# Editing an antibody Fv against a plasmid stabilization protein

The target is a plasmid stabilization system protein from Actinomycetes.

Target sequence: MSCEIELRPAALRALKRVDRQDQPRIQGAIALLAADPRPPGAKALQGCDALRIRVGDYRTIYTVQDNRLLVIVVTLGHRREVDR

Starting Fv, with its heavy (HC) and light (LC) chains each numbered sequentially: VH: EVQLVESGPALVKPTQTLTLTCSFSGFSPTSDLYDISWIRQPPGKALEWLALIDLDPSSTYITYSSSLKTRLTISKDTSKSQVVLTMTNMDPVDTATYYCARNDYDDYSNSVYIDLWGRGTLVTVSS VL: QPVLTQPPSASGTPGQRVTISCSGSSSNIGFVYLSWYQQVPGTAPKLLIYGISNRASGVPDRFSGSKSATSASLAISGLQSEDEADYYCAALEGFFNIYTVFGGGTKLTVL

Folding the sequences together gives this model.
């Protein structure tokens, strides 16, 4: 089972700001969500229908629509900025 | 009132460097909502994307067409409301209308698209 | 590299409905950021449809967009002579190296 990955505009803008050295690891982690949208490191966020994963100093916020086989990346950022 | 205007030479000789300027007006760049793309169209042919630069004055994000990246340089001067494209080693096959265009990262509609095109400028490369 | 494929031409008579397809390679139609542009000969392109199916300001409701898995369609109902133009689909691609892919364009002739 493989999901499609969709990036919201805020996520696309945030990707522009990711340090070049971290980019391959973050891209790989997002791509792996297509095969396994709930990997062991994923954690549900309270108060909303969203999940997060950590890759180094970055956190990625996403949602999963199982009935559409779709992962929507909502935003990402440096973990100090996204911990709210 | 929102406008993008391309300017530059109408005629360039083979091997010369083309410099095109996109002047924008009627909107202020925000920190991360807009990009400027350059797109060209040879006469009677399809549109071809060339390069993109963000308008955020506090940072710079640039991408280039992979096939042309060694010939292209894009830059901005947001204080002058300008984006500049330079293309080296021009050849007659580069004859085209060159457009600048604005990408809008629209959180409200959850979409990204070109919402504004300049009128274009025809550049002929000929001996 | 991702490619958007359009038929090179389409035609119809006034009042009819015409569809123009846009077929994508592995990832570009899966993004919601597919858009359609109209180019009247001798003019710059202008936005018709963004986000698959949203009409730009001033675009008549006889223009509509839709998609399936790797294919999108522009439909023009109630075809009019002023609809004679070139039509391009485009998609935003990439993660960290964002770029735009254009389809090859479709020349619509109103007979």
């Amino acid at each position: 089972m493989s999901c499609e990955i969709e990036l919201r505009p805020a996520a696309l803008r945030a990707l522009k700001r990711v340090d070049r050295q971290d980019q391959p690891r973050i891209q790989g982690a997002i791509a792996l969500l297509a095969a396994d949208p709930r990997p062991p490191g994923a954690k549900a966020l309270q108060g909303c229908d969203a999940l997060r994963i950590r890759v180094g100093d970055y956190r990625t916020i996403y949602t999963v629509q199982d009935n559409r086989l779709l992962v929507i990346v909502v935003t990402l950022g440096h973990r100090r900025e996204v911990d709210r | 009132e929102v406008q993008l205007v391309e300017s530059g030479p109408a005629l360039v000789k083979p091997t010369q460097t083309l410099t095109l300027t996109c002047s924008f007006s009627g909107f202020s760049p925000t920190s991360d909502l807009y990009d400027i793309s350059w797109i060209r169209q040879p006469p009677g042919k399809a549109l071809e994307w060339l390069a993109l630069i963000d308008l955020d004055p506090s940072s710079t994000y640039i991408t280039y067409s992979s096939s042309l990246k060694t010939r292209l340089t894009i830059s901005k001067d947001t204080s002058k409301s300008q984006v500049v494209l330079t293309m080296t080693n021009m050849d007659p096959v580069d004859t085209a209308t060159y457009y600048c265009a604005r990408n809008d990262y629209d959180d409200y509609s959850n979409s990204v698209y070109i919402d504004l095109w300049g009128r274009g400028t025809l550049v002929t490369v000929s001996s | 590299q991702p490619v958007l494929t359009q038929p090179p031409s389409a035609s119809g008579t006034p009042g009819q409905r015409v569809t123009i397809s846009c077929s994508g390679s592995s990832s570009n139609i899966g993004f919601v950021y597919l858009s359609w542009y109209q180019q009247v000969p001798g003019t710059a392109p202008k936005l018709l449809i963004y986000g698959i199916s949203n009409r730009a300001s001033g675009v008549p409701d006889r223009f509509s967009g839709s998609k399936s898995a790797t294919s999108a369609s522009l439909a023009i109902s109630g075809l009019q002579s002023e609809d004679e133009a070139d039509y391009y689909c485009a998609a935003l691609e990439g993660f960290f190296n964002i770029y735009t892919v254009f389809g090859g364009g479709t020349k619509l002739t109103v007979l």

Every structure and binding effect described here is predicted by computation, not measured.

## HC S59Q + LC N97D

The starting design is our template, the design to beat. Its HC S59 hydrogen-bonds to target R17, while LC N97 has no steady target contact. If HC S59Q + LC N97D were the only difference, would binding stay the same?

No, it is predicted to increase, and this variant becomes the template. HC Q59 lies against the target's helical K16 and R17, perhaps helped by its longer reach. LC D97 makes no steady contact, but either edit could be responsible.

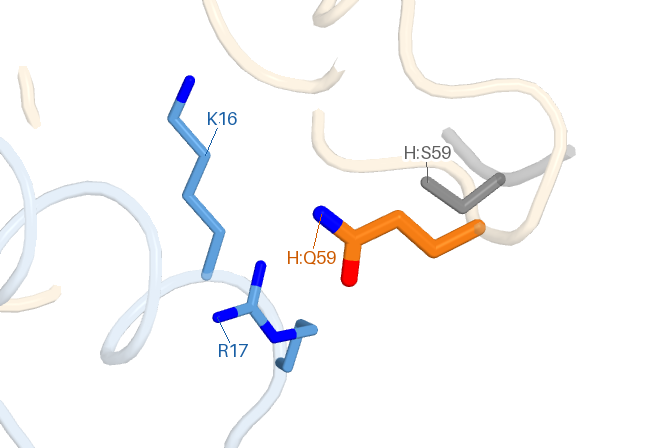
HC S59Q, with the old side chain in gray, the new in orange, and target K16 and R17 in blue. Each close-up shows one of several predicted models, with close polar atoms joined by dashes; a bond that most other predictions lack is treated as absent in the text.

## LC L34P + LC F95Y

LC L34 has no steady contact, whereas LC F95 nestles against target L7, L15, Q27 and I30. How does this variant stack up against the template?

Far behind in predicted binding, so the template stays. LC Y95 has only a backbone hydrogen bond to target Q27, and contacts with target R13, K16 and V18 are lost elsewhere. LC P34 remains out of contact, but proline may distort its loop, so tyrosine cannot be singled out.

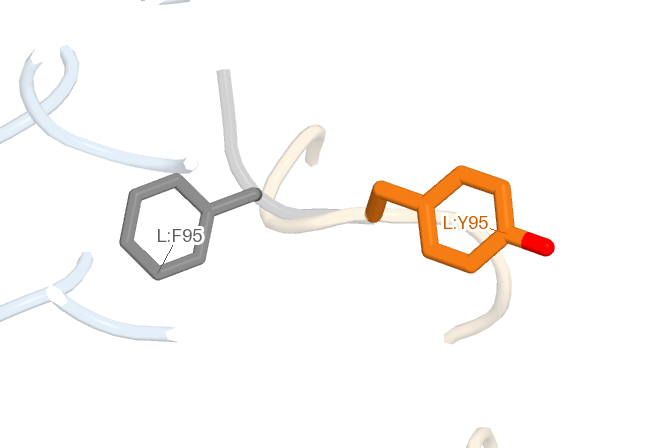
LC F95Y, with the old binder overlaid on the new pose and no target residue close enough to draw.

## HC D56V + HC D106S + HC S111K + LC I98L

HC D56 grazes target R17, HC D106 and HC S111 graze target P9, and LC I98 rests against target L12. Do these edits reduce affinity?

Yes, sharply in the prediction, and they are dropped. All the new side chains merely brush the target, and HC Q59 and HC Y105 lose hold of target K16. Removing acids and adding lysine probably suits this positively charged helix poorly.

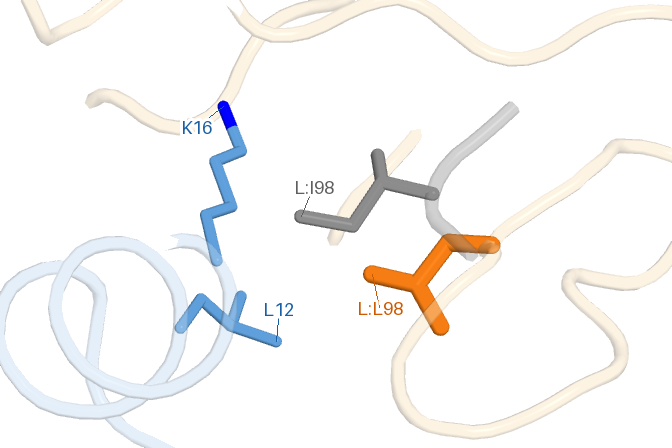
LC I98L beside target L12 and K16.

## HC Q59Y + HC Y61E

HC Q59 touches target K16 and R17, and HC Y61 leans on that same lysine. Would this variant outcompete the template?

No, it is predicted to lose badly, and no reliable bound arrangement emerges. Glutamate near lysine sounds attractive, but it may not replace a ring lying along the lysine's hydrocarbon stem. The bulkier HC Y59 could also interfere.

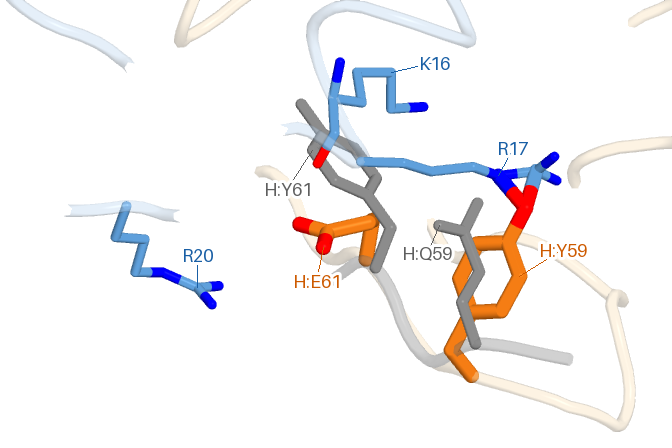
HC Q59Y + HC Y61E near target K16, R17 and R20.

## HC S111Y + LC F95H

HC S111 skims target P9, and LC F95 covers the largely nonpolar patch around target L7 and I30. With only these edits, would binding hold steady?

No, computed binding falls steeply, and the Fv's placement becomes uncertain. Histidine may be too polar for that patch, or tyrosine too large for the serine's place.

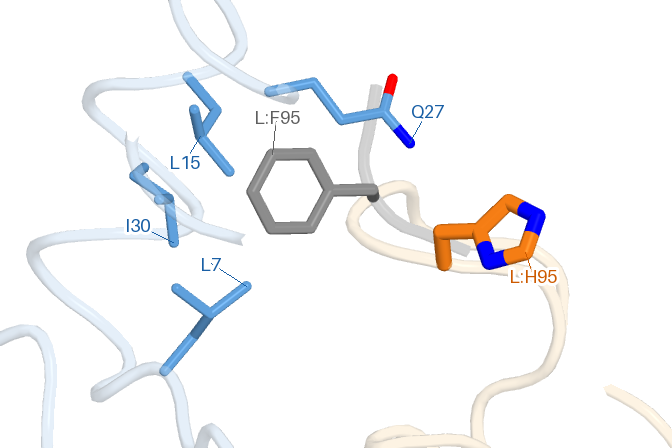
LC F95H, overlaid on the template's pose, with target L7, L15, Q27 and I30.

## HC D35R + HC Y105W + HC D107I + LC F96S

HC D35 and HC D107 form salt bridges with target K16 and R13, respectively. HC Y105 lies along target L12, R13 and K16, and LC F96 meets target L15, V18, Q23, I26 and Q27. Where does this variant stand against the template?

Far below it in predicted binding, with no trustworthy complex to inspect. Lost salt bridges, an arginine facing lysine and a missing phenyl ring are all plausible causes.

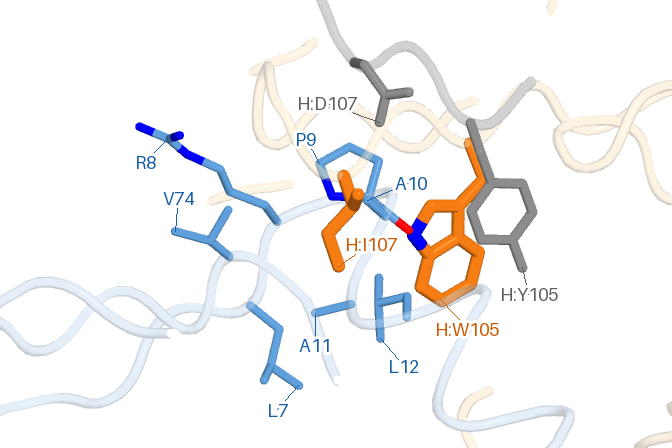
HC Y105W + HC D107I, overlaid on the template's pose, near target residues including P9, A10 and L12.

## HC Q59N + LC I98P

HC Q59 spans target K16 and R17, while LC I98 contacts target L12. Does this pair weaken affinity?

Yes, predicted affinity drops, and the template is kept. HC N59 retains only target R17, and LC P98 has no steady contact. The shorter amide may fall short of the lysine, while proline may reshape its loop.

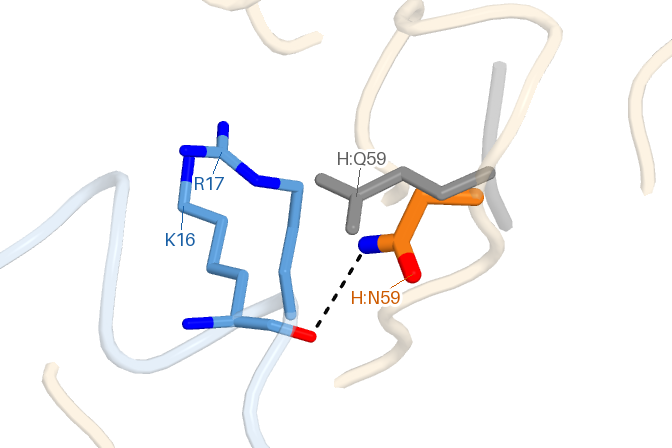
HC Q59N beside target K16 and R17.

## HC D54T + HC Y61E

Target K16 is touched lightly by HC D54 and more fully by HC Y61. Would this variant beat the template to the target?

No, it is expected to lose by a wide margin, and its binding position is unresolved. Both variants with HC Y61E fare poorly, which suggests the ring matters, although each carries another edit.

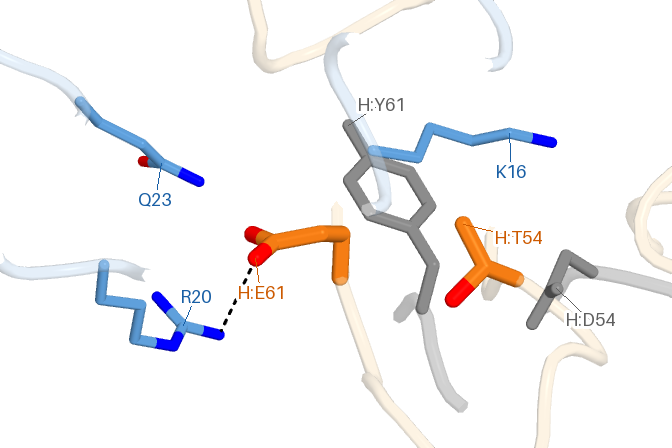
HC D54T + HC Y61E near target K16, R20 and Q23.

## HC L33M + HC D106L + LC Y33W + LC F95W

HC L33 rests on target R13, and HC D106 brushes target P9. LC Y33 hydrogen-bonds to the backbone of target L7, in a strand, and LC F95 touches that leucine and its surroundings. Would these edits leave binding unchanged?

No, modelled binding decreases greatly. The Fv shifts, HC M33 loses contact, and HC L106 still only brushes the target. Both tryptophans touch target L7, but the hydrogen bond is gone. Larger rings may displace the binder, and tryptophan lacks tyrosine's hydroxyl.

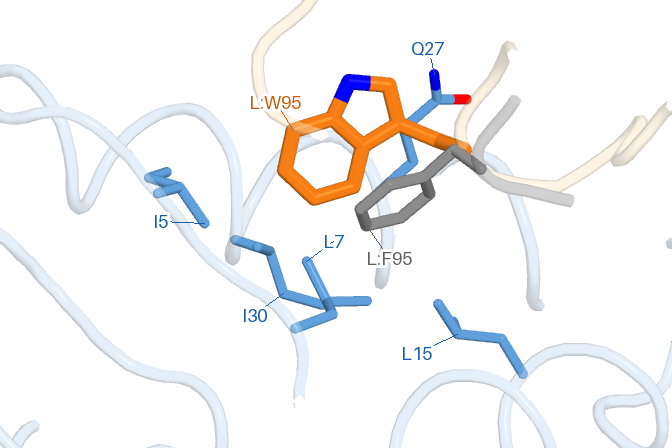
LC F95W among target I5, L7, L15, Q27 and I30.

## HC D107Y + LC F95V

HC D107 pairs with target R13 and hydrogen-bonds to the backbone of target A10. LC F95 lies on the nonpolar patch. How does this variant compare with the template?

Its predicted binding is much weaker, and no dependable pose is found. Tyrosine cannot supply the aspartate's charge, and valine is probably too short to replace the ring.

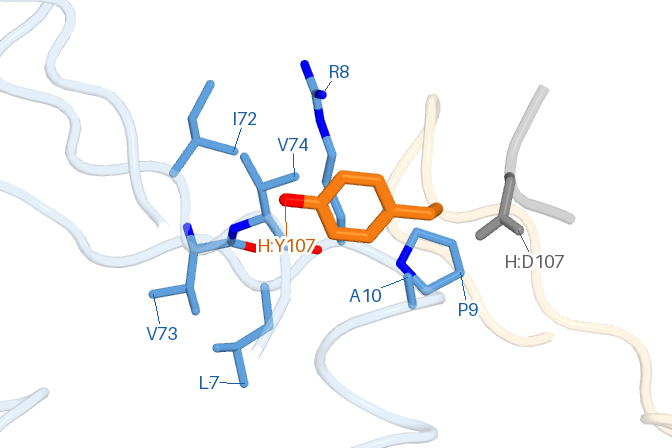
HC D107Y, overlaid on the template's pose, near target residues including R8, P9 and A10.

## HC Y61I + LC F96D

HC Y61 flanks target K16, and LC F96 touches a surface including target L15, V18 and I26. Do these edits cost affinity?

Yes, a great deal by prediction, and the docking becomes uncertain. Both rings disappear together, and placing aspartate against nonpolar side chains is likely unfavorable.

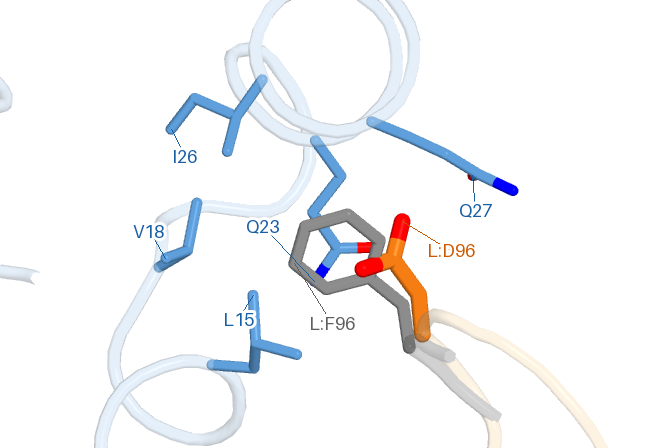
LC F96D, overlaid on the template's pose, with target L15, V18, Q23, I26 and Q27.

## LC Y33D + LC F96I

LC Y33 bonds to the backbone of target L7 and touches target L12, while LC F96 spreads between target L15 and Q27. Would this variant win a contest with the template?

No, it is predicted to trail far behind. LC D33 loses contact, LC I96 holds only target Q27, and contacts with target K16 are lost. A new backbone hydrogen bond between LC N28 and target I5 apparently cannot compensate. Hydrophobicity without a ring's breadth may not suffice at LC 96.

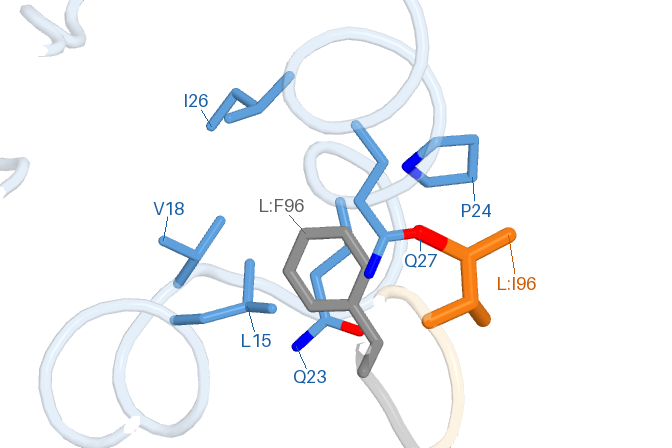
LC F96I near target residues including L15, I26 and Q27.

## HC Y105E + LC F95V

HC Y105 lines the target helix and hydrogen-bonds to its R13 and K16, while LC F95 covers the nonpolar patch. If only these changed, would binding be the same?

No, it is computed to drop heavily, leaving no convincing bound structure. Glutamate complements the helix's charge but probably cannot replace tyrosine's broad surface. Valine may contribute to the loss too.

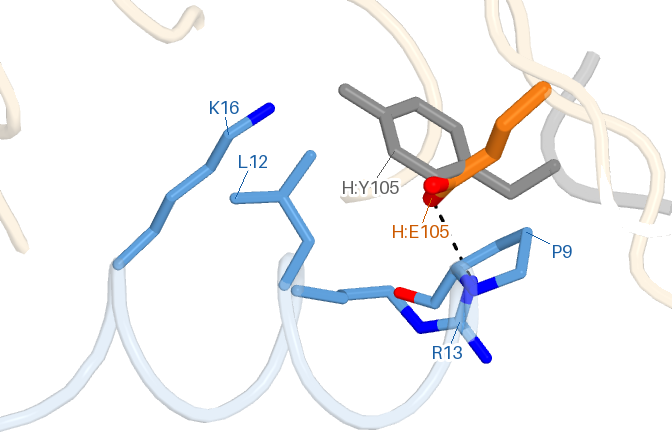
HC Y105E beside target P9, L12, R13 and K16.

## HC T60D + HC D104L + LC G30N + LC F95Y

Of the original residues, only LC F95 steadily touches the target, at L7, L15, Q27 and I30. How does this variant measure up to the template?

It comes out ahead in predicted binding and becomes the template. LC Y95 only grazes target I5, L7 and L12, while LC F96 takes up target L7 and I30. HC D54 gains contact with target K16, though HC Q59 loses it and HC D107 loses its bond to target A10.

The other edited residues stay out of contact, so the gain has no clear source. Tyrosine is evidently tolerated at LC 95, which casts suspicion on LC L34P in the earlier pairing.

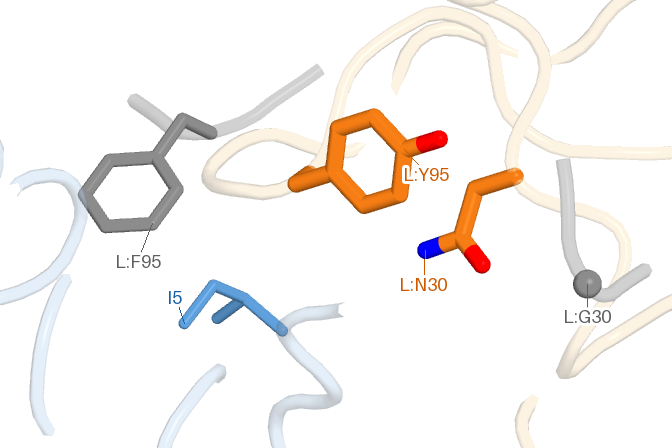
LC G30N + LC F95Y, with the old binder overlaid on the new pose, near target I5.

## LC E93P + LC I98T

LC E93 has no steady contact, and LC I98 now only skims target L12. Does this pair lower affinity?

No, it raises predicted affinity, and both edits are kept. LC P93 stays off the target, and LC T98 brushes target L12 and K16. HC Q59 regains target R17 and HC D107 hydrogen-bonds to target R8 and A10, although some packing against target R13 and K16 is lost. Proline may steady the loop, but neither edit is tested alone.

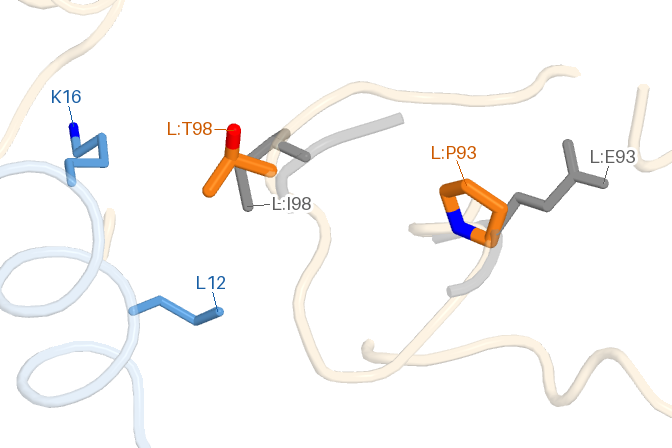
LC E93P + LC I98T near target L12 and K16.

## What the target wants

That variant is the best overall, with a confidently modelled interface and far better predicted binding than the start. It carries HC S59Q + HC T60D + HC D104L + LC G30N + LC E93P + LC F95Y + LC N97D + LC I98T.

Final sequence: VH: EVQLVESGPALVKPTQTLTLTCSFSGFSPTSDLYDISWIRQPPGKALEWLALIDLDPSQDYITYSSSLKTRLTISKDTSKSQVVLTMTNMDPVDTATYYCARNLYDDYSNSVYIDLWGRGTLVTVSS VL: QPVLTQPPSASGTPGQRVTISCSGSSSNINFVYLSWYQQVPGTAPKLLIYGISNRASGVPDRFSGSKSATSASLAISGLQSEDEADYYCAALPGYFDTYTVFGGGTKLTVL

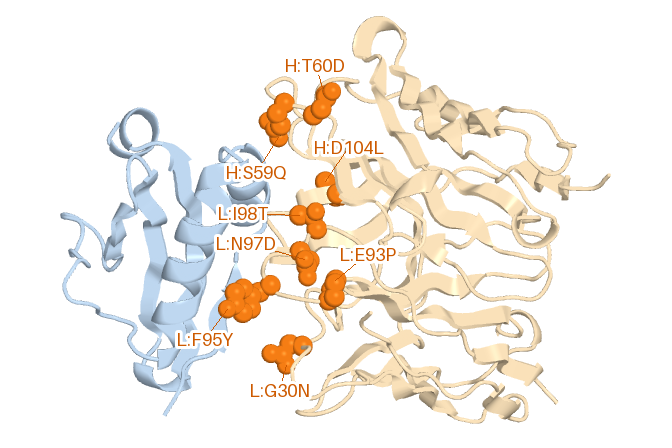
The final complex, with the target pale blue, the binder pale orange, and side chains that differ from the start as orange spheres.

Since edits always come in groups, each position's preference is an inference. Along the target's basic helix, the predictions favor aspartates at HC 32 and HC 107 for R13, and at HC 35 for K16. They also favor nonpolar surface against that helix, from HC L33, HC Y61, HC Y105 and HC V112, with glutamine at HC 59 reaching target R17.

At the target's strand and nonpolar patch, they favor aromatics: LC Y33 to bond with the backbone of L7, tyrosine or phenylalanine at LC 95, and LC F96 over L7, L15, Q27 and I30.

The predictions argue against trading these rings for acids, smaller side chains or tryptophan, and against removing the salt bridges. Every predicted gain preserves this core and includes edits to residues with no steady target contact.